Side-chain changes in an antibody Fv directed at RsfS

The target is the bacterial ribosomal silencing factor RsfS: MLMNDNPKKPVDGTPTTESTDEVAGPTASNEDLARAAVDETSEHLGSDIVLLDTRGISSFADFFVIVSGETDRHIESMADDISRRVRAMGVHITHREGSGRGGWVLLDFTGFVVHLFTREQRVRYGLEQLWSRATEIVRVQ

The starting Fv, with VH and VL each numbered sequentially, is: VH: EVQLVESGGGLVQPGGSLRLSCAASGFTFSNYRMNWVRQAPGKGLEWVSWINSDGSSTYYADSVKGRFTISRDNAKNSLSLQMNSLRDEDTAVYYCARPRENSPFGGMDVWGQGTTVTVSS VL: DIQMTQSPSSVSASVGDRVTITCRASQGIYLSLAWYQQKPGKAPKFLIYAADHLQSGVPSRFSGSGSGTDFTLTISSLQPEDFATYYCLQSVNRPWTFGGGTKVEIK

Predicted complex (target, then binder):
Amino acid sequence: MLMNDNPKKPVDGTPTTESTDEVAGPTASNEDLARAAVDETSEHLGSDIVLLDTRGISSFADFFVIVSGETDRHIESMADDISRRVRAMGVHITHREGSGRGGWVLLDFTGFVVHLFTREQRVRYGLEQLWSRATEIVRVQ
Amino acid sequence: EVQLVESGGGLVQPGGSLRLSCAASGFTFSNYRMNWVRQAPGKGLEWVSWINSDGSSTYYADSVKGRFTISRDNAKNSLSLQMNSLRDEDTAVYYCARPRENSPFGGMDVWGQGTTVTVSS
Amino acid sequence: DIQMTQSPSSVSASVGDRVTITCRASQGIYLSLAWYQQKPGKAPKFLIYAADHLQSGVPSRFSGSGSGTDFTLTISSLQPEDFATYYCLQSVNRPWTFGGGTKVEIK
């Protein structure tokens, strides 16, 4: 049996292995990690998902993922699942700020950052407008 | 527990050079982008330079571009500012500072005590 | 570059007074504004981020408000330890810029 690979994780119950064997390796790029976060939010029905390449314009991260959630609980659930997905790819969260009740959650993974907003707070914070010069890599409505 | 400690300040003649250091402790230094900020005597705060968490990119205020070089050594938890071709207007207290988070909303939450550079004939 | 204009440059006040300090950005910065307190010979002390979020440990007499271009720091009942110079900061685009400062002095 060759799963160990996961062990760490191996195994019982319903392992969703992706293999850590097929893990992008310990050197998964920040873009790859950010795209995984986009996928996770899309699977959780997040709306207006944007991935920005901010290299050269932002002092904070190379990539930003911005997504709208419908409720406090929806935002918290996406935040937890994104954090779990990225950790399974070998990267731990550096800082988490905000709350679903406040309408803004920030997940800081150092090389990329995820912002989860209610629609109202997304407009108030205006992050996309502040970085309108960034290259938009992905947009999912 | 989170600390930044600057050192390397001193008196130097115009045209001279000086290297500042900032020792970080109490947090995972390699996760943070870092800044130098300075304050001339009796004046306000002026942002000087920035470096990415892995050192892969840097940025400088126009007033120091081409003369100052920011660098970091993540293995030693150390930030540096090499200052060349110093001018009288570079006289200031120099602070290293850490952003609260990687977003424009967080500001800089941890500052060192500062180190004084005096450029004088 | 985004210029930050603080006013007044100084204010003379008594303990117990309400003090307001304003900061204006030369272009819209939404909520990307921080406030700092600095006493002579000391590093700036972080007070407020995201225009109106108090940093942990900052007394509740401090509050921030505003968005876009116009921002205010309010001290609701001035205490002796609040006599200091206050700075706003925008960290939207490089170069990051501070306001010119507002010195709060004892009357």
């Amino acid at each position: 049996m060759l799963m160990n690979d996961n062990p760490k994780k191996p195994v019982d119950g319903t392992p969703t292995t992706e293999s850590t064997d097929e893990v992008a390796g310990p050197t998964a790029s920040n873009e790859d990690l950010a795209r995984a976060a986009v996928d996770e939010t899309s699977e959780h029905l997040g709306s207006d998902i944007v991935l920005l390449d901010t290299r050269g314009i932002s002092s904070f991260a190379d990539f930003f993922v911005i997504v709208s959630g419908e409720t406090d609980r929806h935002i918290e659930s996406m935040a937890d699942d994104i954090s779990r997905r990225v950790r399974a790819m070998g990267v731990h969260i550096t800082h988490r700020e905000g709350s679903g009740r406040g309408g803004w959650v920030l997940l800081d993974f150092t090389g990329f950052v995820v912002h989860l907003f209610t629609r109202e707070q997304r407009v108030r914070y205006g992050l996309e407008q502040l970085w309108s010069r960034a290259t938009e890599i992905v947009r999912v409505q | 527990e989170v600390q930044l400690v600057e050192s390397g300040g001193g008196l130097v003649q115009p045209g001279g050079s000086l290297r500042l250091s900032c020792a970080a402790s109490g947090f995972t230094f390699s996760n943070y982008r870092m800044n130098w900020v300075r304050q001339a005597p009796g004046k306000g705060l002026e942002w000087v330079s920035w470096i990415n968490s892995d050192g892969s990119s840097t940025y400088y205020a126009d007033s120091v571009k081409g003369r100052f070089t920011i660098s970091r050594d993540n293995a030693k938890n150390s930030l540096s500012l090499q200052m060349n071709s110093l001018r009288d207007e570079d006289t200031a207290v120099y602070y290293c500072a850490r952003p609260r988070e990687n977003s424009p909303f967080g500001g800089m939450d941890v500052w060192g005590q500062g180190t004084t550079v005096t450029v004088s004939s | 570059d985004i210029q930050m204009t603080q006013s007044p440059s100084s204010v003379s006040a008594s303990v117990g007074d309400r003090v307001t300090i304003t900061c204006r950005a030369s272009q819209g910065i939404y909520l990307s504004l921080a406030w700092y307190q600095q006493k002579p010979g000391k590093a700036p002390k972080f007070l407020i981020y995201a225009a109106d979020h108090l940093q942990s440990g900052v007394p509740s007499r401090f509050s921030g408000s505003g968005s876009g271009t116009d921002f205010t720091l309010t001290i609701s009942s001035l205490q002796p330890e609040d006599f200091a110079t206050y700075y706003c900061l925008q960290s939207v685009n490089r170069p990051w810029t501070f306001g010119g400062g507002t010195k709060v002095e004892i009357k």

All structures and binding outcomes described here are computed predictions rather than measurements.

The first mutant changes VL Tyr30 to Phe and is predicted to roughly match the template, meaning the best design so far, here the starting Fv. Either ring at this CDR-L1 position lies against Tyr125, Gly126, Gln129 and Leu130 of RsfS, which suggests that the tyrosine hydroxyl adds little. The template keeps its tyrosine.

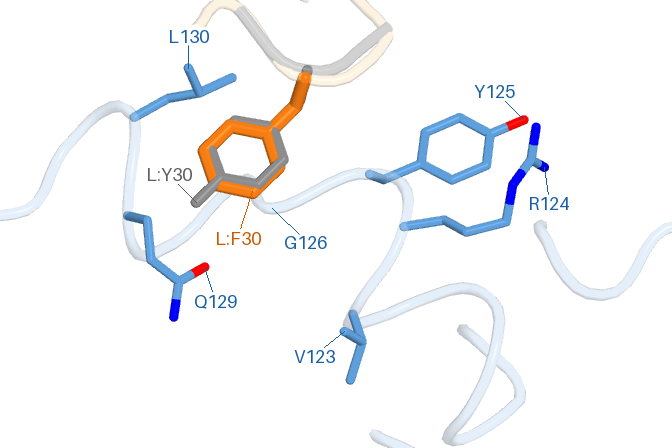
VL Tyr30 (gray) to Phe (orange), with RsfS residues including Tyr125, Gln129 and Leu130 in blue. In every panel, a dashed line is a polar contact in that particular model; only those that persist from model to model count as bonds in the text.

For binding to the target, combining VH Asn52 to Ile with VL Ile29 to Pro is predicted to be highly detrimental. The original residues only graze RsfS, at Asp62 and Leu130 respectively, and the mutant cannot be placed reliably on the target. Proline may distort the CDR-L1 backbone, but its effect cannot be separated from that of the CDR-H2 change.

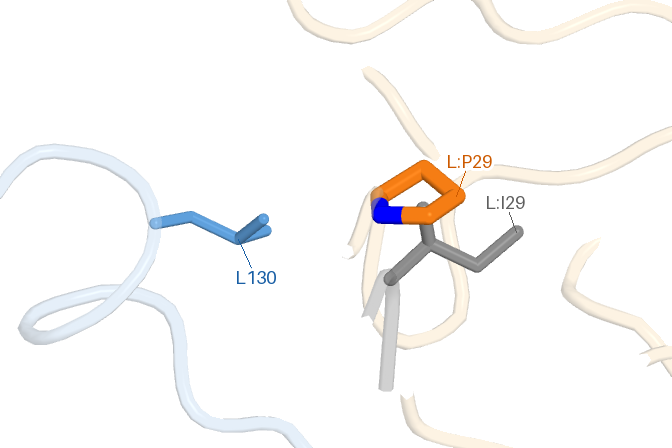
VL Ile29 to Pro, beside RsfS Leu130.

Two changes are made next, VH Asn52 to Ser and VL Trp96 to Ala, and the computed outcome is essentially unaltered binding. Neither smaller residue keeps a stable contact, so the CDR-L3 tryptophan's packing against RsfS Ser59 and Phe60 disappears. That packing seems dispensable, at least in this combination. Neither change is kept.

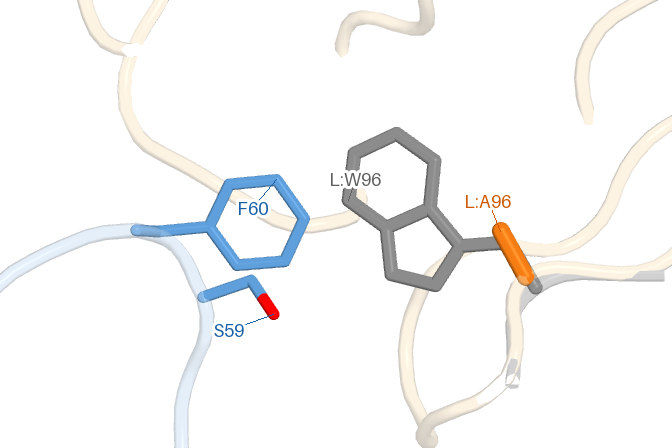
VL Trp96 to Ala, beside RsfS Ser59 and Phe60.

Applied to the template, VH Glu101 to Arg together with VL Tyr30 to Asp strongly disfavors predicted binding. The CDR-H3 glutamate rests on RsfS His95 and Leu106, close to the like charge of target Glu97, so arginine might seem a natural fit. Yet no dependable binding mode emerges. The arginine may be too long, or the aspartate costly to bury where a ring once lay.

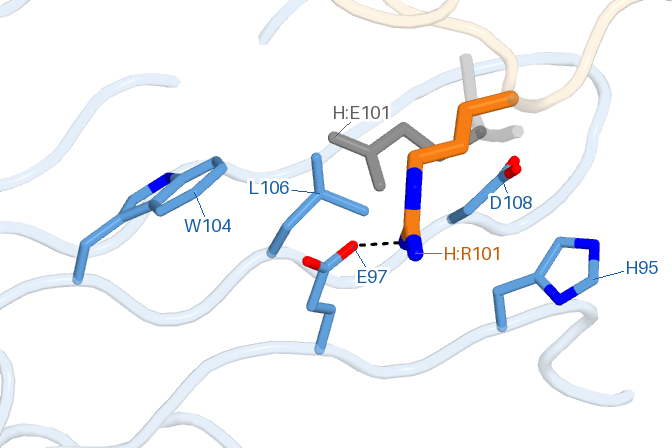
VH Glu101 to Arg, near RsfS His95, Glu97, Leu106 and Asp108.

Carrying VL His53 to Asp, the Fv is expected to bind far more weakly than the template. The CDR-L2 histidine only brushes RsfS Tyr125, and aspartate finds no lasting partner. Elsewhere, VH Tyr32 leaves target Thr94 and VL Arg94 loses its hydrogen bond to target Ser59. A negative charge at this edge may therefore unsettle the wider interface.

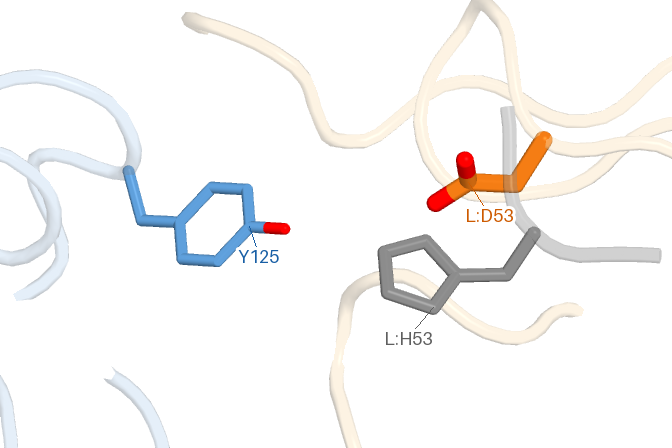
VL His53 to Asp, beside RsfS Tyr125.

The mutant with VH Pro104 to Ile is predicted to underperform the template. Both residues meet the hydrophobic Phe60, Leu127 and Trp131 of RsfS, but surrounding contacts rearrange. Gains include a salt bridge from VH Arg33 to target Asp108, while VH Tyr32, Glu101 and Asn102 lose their packing on target Thr94, Leu106 and Phe60, respectively. Proline's rigid ring probably helps shape CDR-H3 as well as covering this patch.

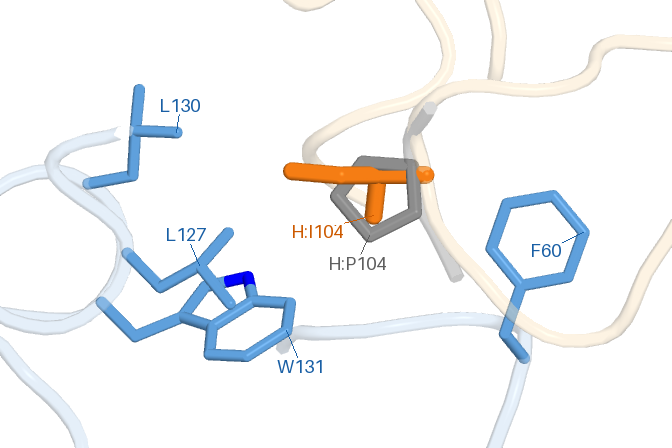
VH Pro104 to Ile, among RsfS Phe60, Leu127, Leu130 and Trp131.

For modelled binding, VH Ser53 to Glu paired with VH Arg100 to Asp is severely detrimental. In the template, the serine lightly touches RsfS Thr110 and the arginine forms a salt bridge with RsfS Glu97, whereas the mutant yields no trustworthy complex. Turning that attraction into repulsion is a plausible cause, although the new glutamate may contribute.

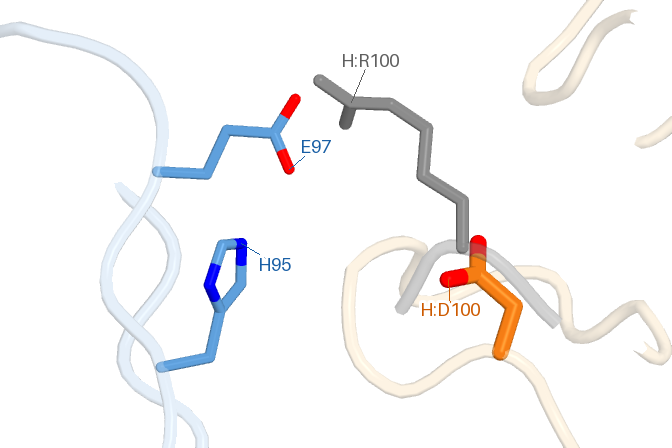
VH Arg100 to Asp, beside RsfS His95 and Glu97.

A single change is made, VH Ser53 to Val, and the predicted outcome is an improvement. The serine's glancing contact with RsfS Thr110 becomes definite packing. Valine's branched, nonpolar side chain plausibly suits the threonine methyl group while adding little bulk to CDR-H2. This mutant becomes the template.

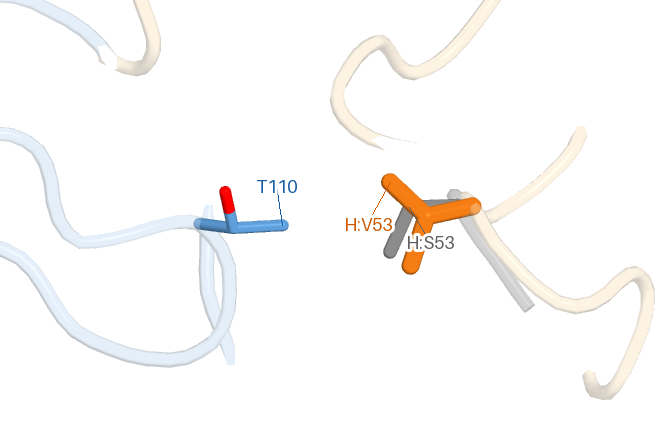
VH Ser53 to Val, beside RsfS Thr110.

Applied to this template, VL Leu31 to Phe is computed to disfavor binding greatly. The CDR-L1 leucine lies against Arg124 and Tyr125 on a helix of RsfS, and phenylalanine meets the same two residues. The contacts do not explain the decline, though a larger, flatter side chain may fit less comfortably.

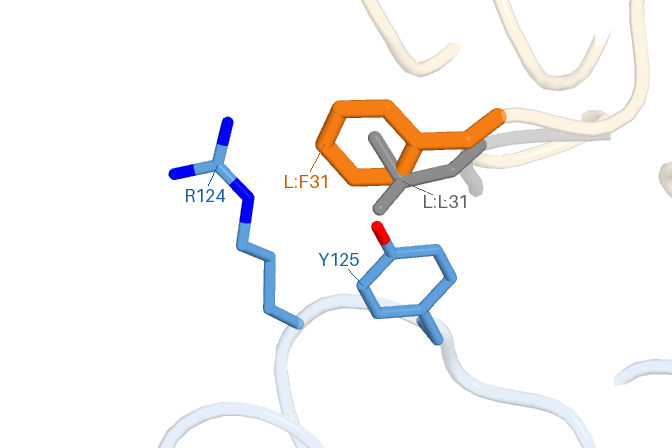
VL Leu31 to Phe, beside RsfS Arg124 and Tyr125.

With VL Leu31 to Glu instead, the Fv is expected to be a weaker binder than the template. Glutamate keeps both packing partners and adds a salt bridge to RsfS Arg124, but the ion pair may not repay the cost of stripping water from a carboxylate. Both mutants at this position point to a preference for a medium-sized aliphatic residue, and leucine stays.

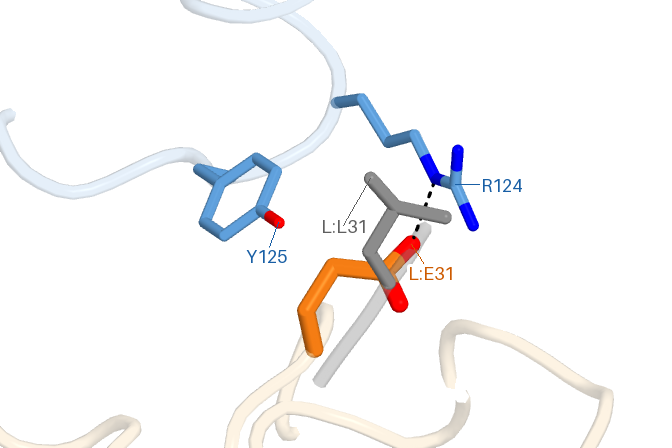
VL Leu31 to Glu, beside RsfS Arg124 and Tyr125.

Set against the template, VH Asn31 to Ser approximately matches it in predicted binding. The CDR-H1 asparagine packs against RsfS Thr94, while the shorter serine merely skims target Thr94 and Thr110. That packing appears to matter little, and the change is not adopted.

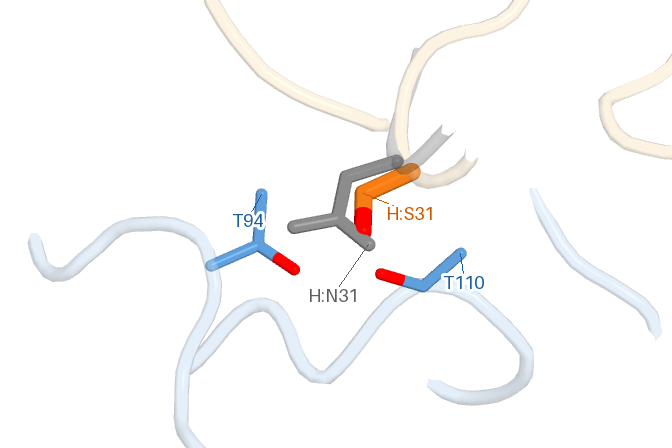
VH Asn31 to Ser, near RsfS Thr94 and Thr110.

For binding to RsfS, VL His53 to Met is predicted to be about neutral. Both side chains make only marginal contact with target Trp104 and Tyr125. This tolerance suggests that the earlier aspartate suffers from its charge or shortness rather than from loss of the imidazole ring. Histidine remains in the template.

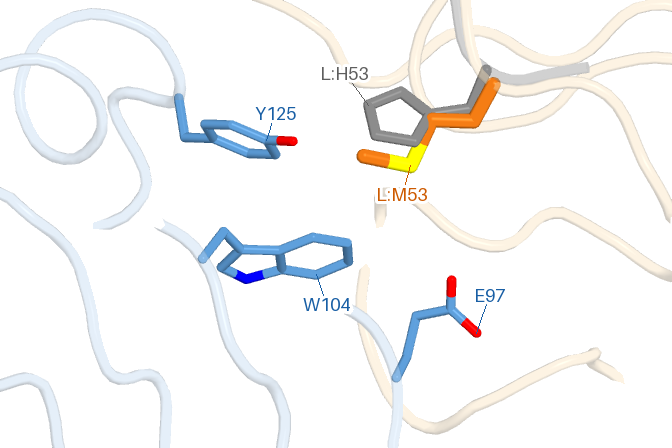
VL His53 to Met, near RsfS Glu97, Trp104 and Tyr125.

The next mutant combines VH Glu101 to His with VL Tyr30 to Asn, and the computed outcome is improved binding. Histidine removes the negative charge beside RsfS Glu97 and packs against target His95, Glu97, Leu106 and Asp108. Asparagine stays against target Tyr125 and Leu130, while its amide forms hydrogen bonds to the backbone of Tyr125 and Gly126 and to Gln129. Either relief of repulsion or the new polar contacts could account for the gain, since neither change is tested alone. Both enter the template.

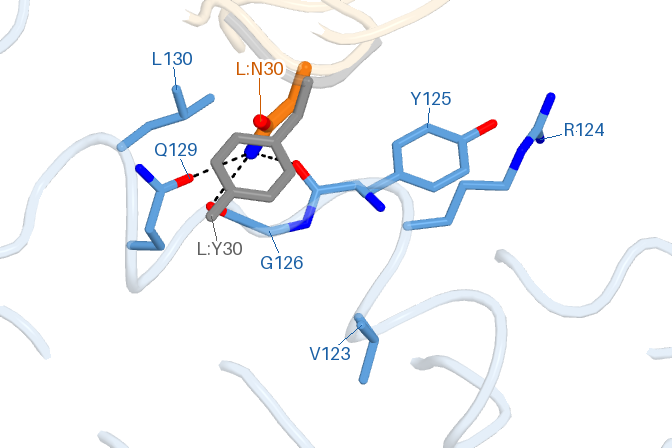
VL Tyr30 to Asn, near RsfS Tyr125, Gly126, Gln129 and Leu130.

Applied to the updated template, VH Asn31 to Ser is again close to neutral for predicted binding. Here even asparagine scarcely reaches RsfS Thr94 and Thr110, and serine behaves likewise, as befits a peripheral position. The template is unchanged.

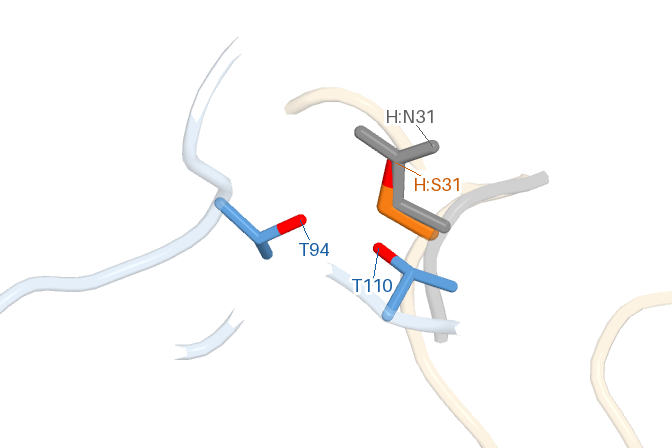
VH Asn31 to Ser, with RsfS Thr94 and Thr110 alongside.

Carrying VH Asn52 to Leu and VL Val92 to Ile, the Fv is expected to bind more weakly than the template. Leucine gains only a faint contact with RsfS Ser59, and isoleucine rests on target Leu130 as valine does. VH Val53 gains packing on target Thr110, but VH Arg33 trades a hydrogen bond to the Thr110 backbone for one to the Ser59 backbone. Hydrogen bonds from VH Trp50 to target Ser59 and from VL Asn30 to target Gln129 are lost. One or both changes may thus displace neighboring polar groups.

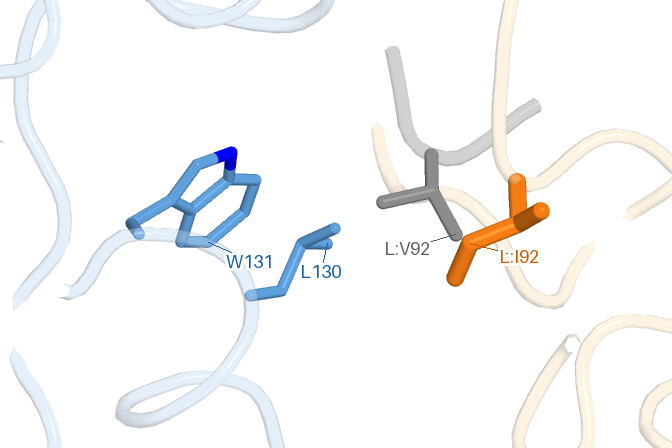
VL Val92 to Ile, beside RsfS Leu130 and Trp131.

The mutant pairing VH Asn102 to Trp with VL Trp96 to Ser is predicted to underperform the template. The asparagine holds RsfS Asp108 through both backbone and side-chain hydrogen bonds, whereas tryptophan lies against target Glu97, Trp104 and Leu106. In CDR-L3, serine replaces aromatic packing with a hydrogen bond to target Ser59. The Fv shifts on RsfS, gaining contacts such as a salt bridge from VH Arg33 to target Asp108 but losing packing by VH Tyr32, Trp50 and His101. Because an earlier mutant tolerates removal of VL Trp96, the bulky CDR-H3 change is the likelier cause, though it is not isolated.

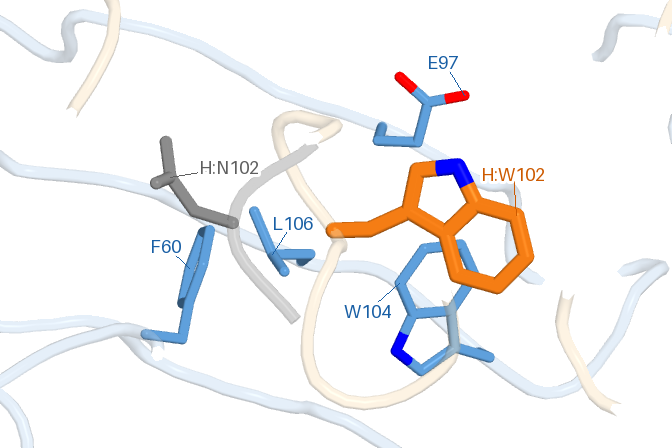
VH Asn102 to Trp near RsfS Glu97, Trp104 and Leu106, with the template superimposed on the mutant's pose.

For binding to the target, VL Ser91 to Asn is predicted to be beneficial. Either residue at this CDR-L3 position only just reaches RsfS Phe60, so direct contact does not explain the gain. However, VH Ser103 acquires a hydrogen bond to target His115, suggesting that the asparagine helps position CDR-H3. The change is kept.

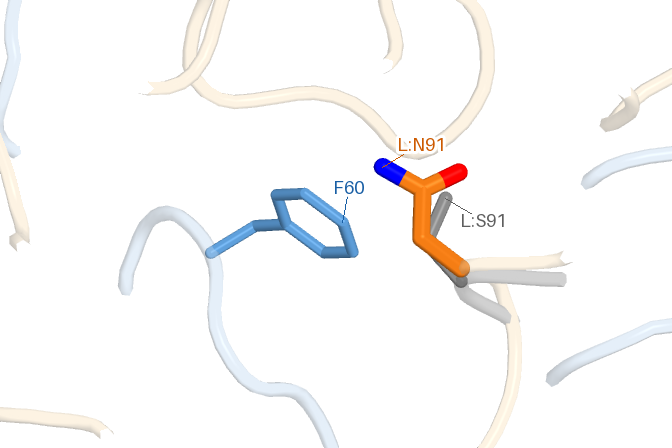
VL Ser91 to Asn, beside RsfS Phe60.

This last mutant is the best design overall, carrying VH Ser53 to Val, VH Glu101 to His, VL Tyr30 to Asn and VL Ser91 to Asn. Its interface is modelled with confidence, and it is predicted to bind far better than the starting Fv.

Its sequence is: VH: EVQLVESGGGLVQPGGSLRLSCAASGFTFSNYRMNWVRQAPGKGLEWVSWINVDGSSTYYADSVKGRFTISRDNAKNSLSLQMNSLRDEDTAVYYCARPRHNSPFGGMDVWGQGTTVTVSS VL: DIQMTQSPSSVSASVGDRVTITCRASQGINLSLAWYQQKPGKAPKFLIYAADHLQSGVPSRFSGSGSGTDFTLTISSLQPEDFATYYCLQNVNRPWTFGGGTKVEIK

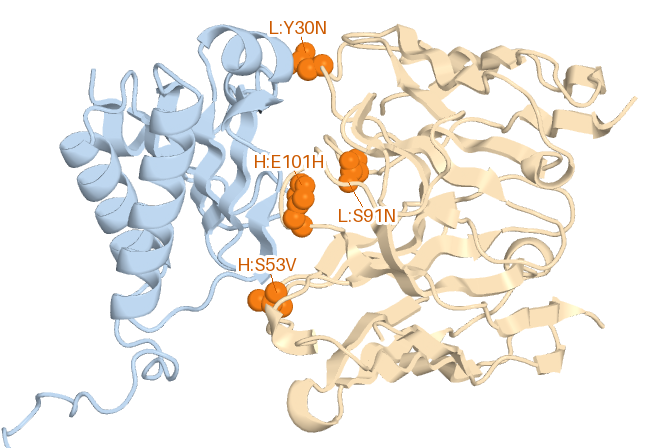
The final complex, with RsfS in pale blue, the Fv in pale orange and side chains that differ from the start as orange spheres.

The predictions favor an interface centered on CDR-H3. Facing the RsfS strands, it offers a positive charge at VH 100 for target Glu97, histidine at VH 101 against the same acidic surface, and small hydrogen-bonding residues at VH 102 and 103 for target Asp108 and His115. A rigid VH Pro104 and an aromatic VH Phe105 cover the hydrophobic surface around target Leu127, although the phenylalanine's role is inferred from contacts alone.

Around this core, the predictions favor modest side chains: valine at VH 53 against target Thr110, leucine at VL 31 against target Arg124 and Tyr125, and asparagine at VL 91. An amide at VL 30, favored in company with VH His101, bonds to the target backbone. VH Arg33, VH Trp50 and VL Arg94, none of them varied, supply hydrogen bonds to the target loop at Ser59 and Phe60.

Predicted binding suffers with acidic residues at VL 31 or VL 53, phenylalanine at VL 31 and isoleucine at VH 104. Paired changes also argue, less directly, against charge reversal at VH 100 or 101, bulk at VH 102, larger aliphatic residues at VH 52 and proline at VL 29. A new salt bridge is not sufficient in itself, since all three mutants that gain one are predicted to bind more weakly.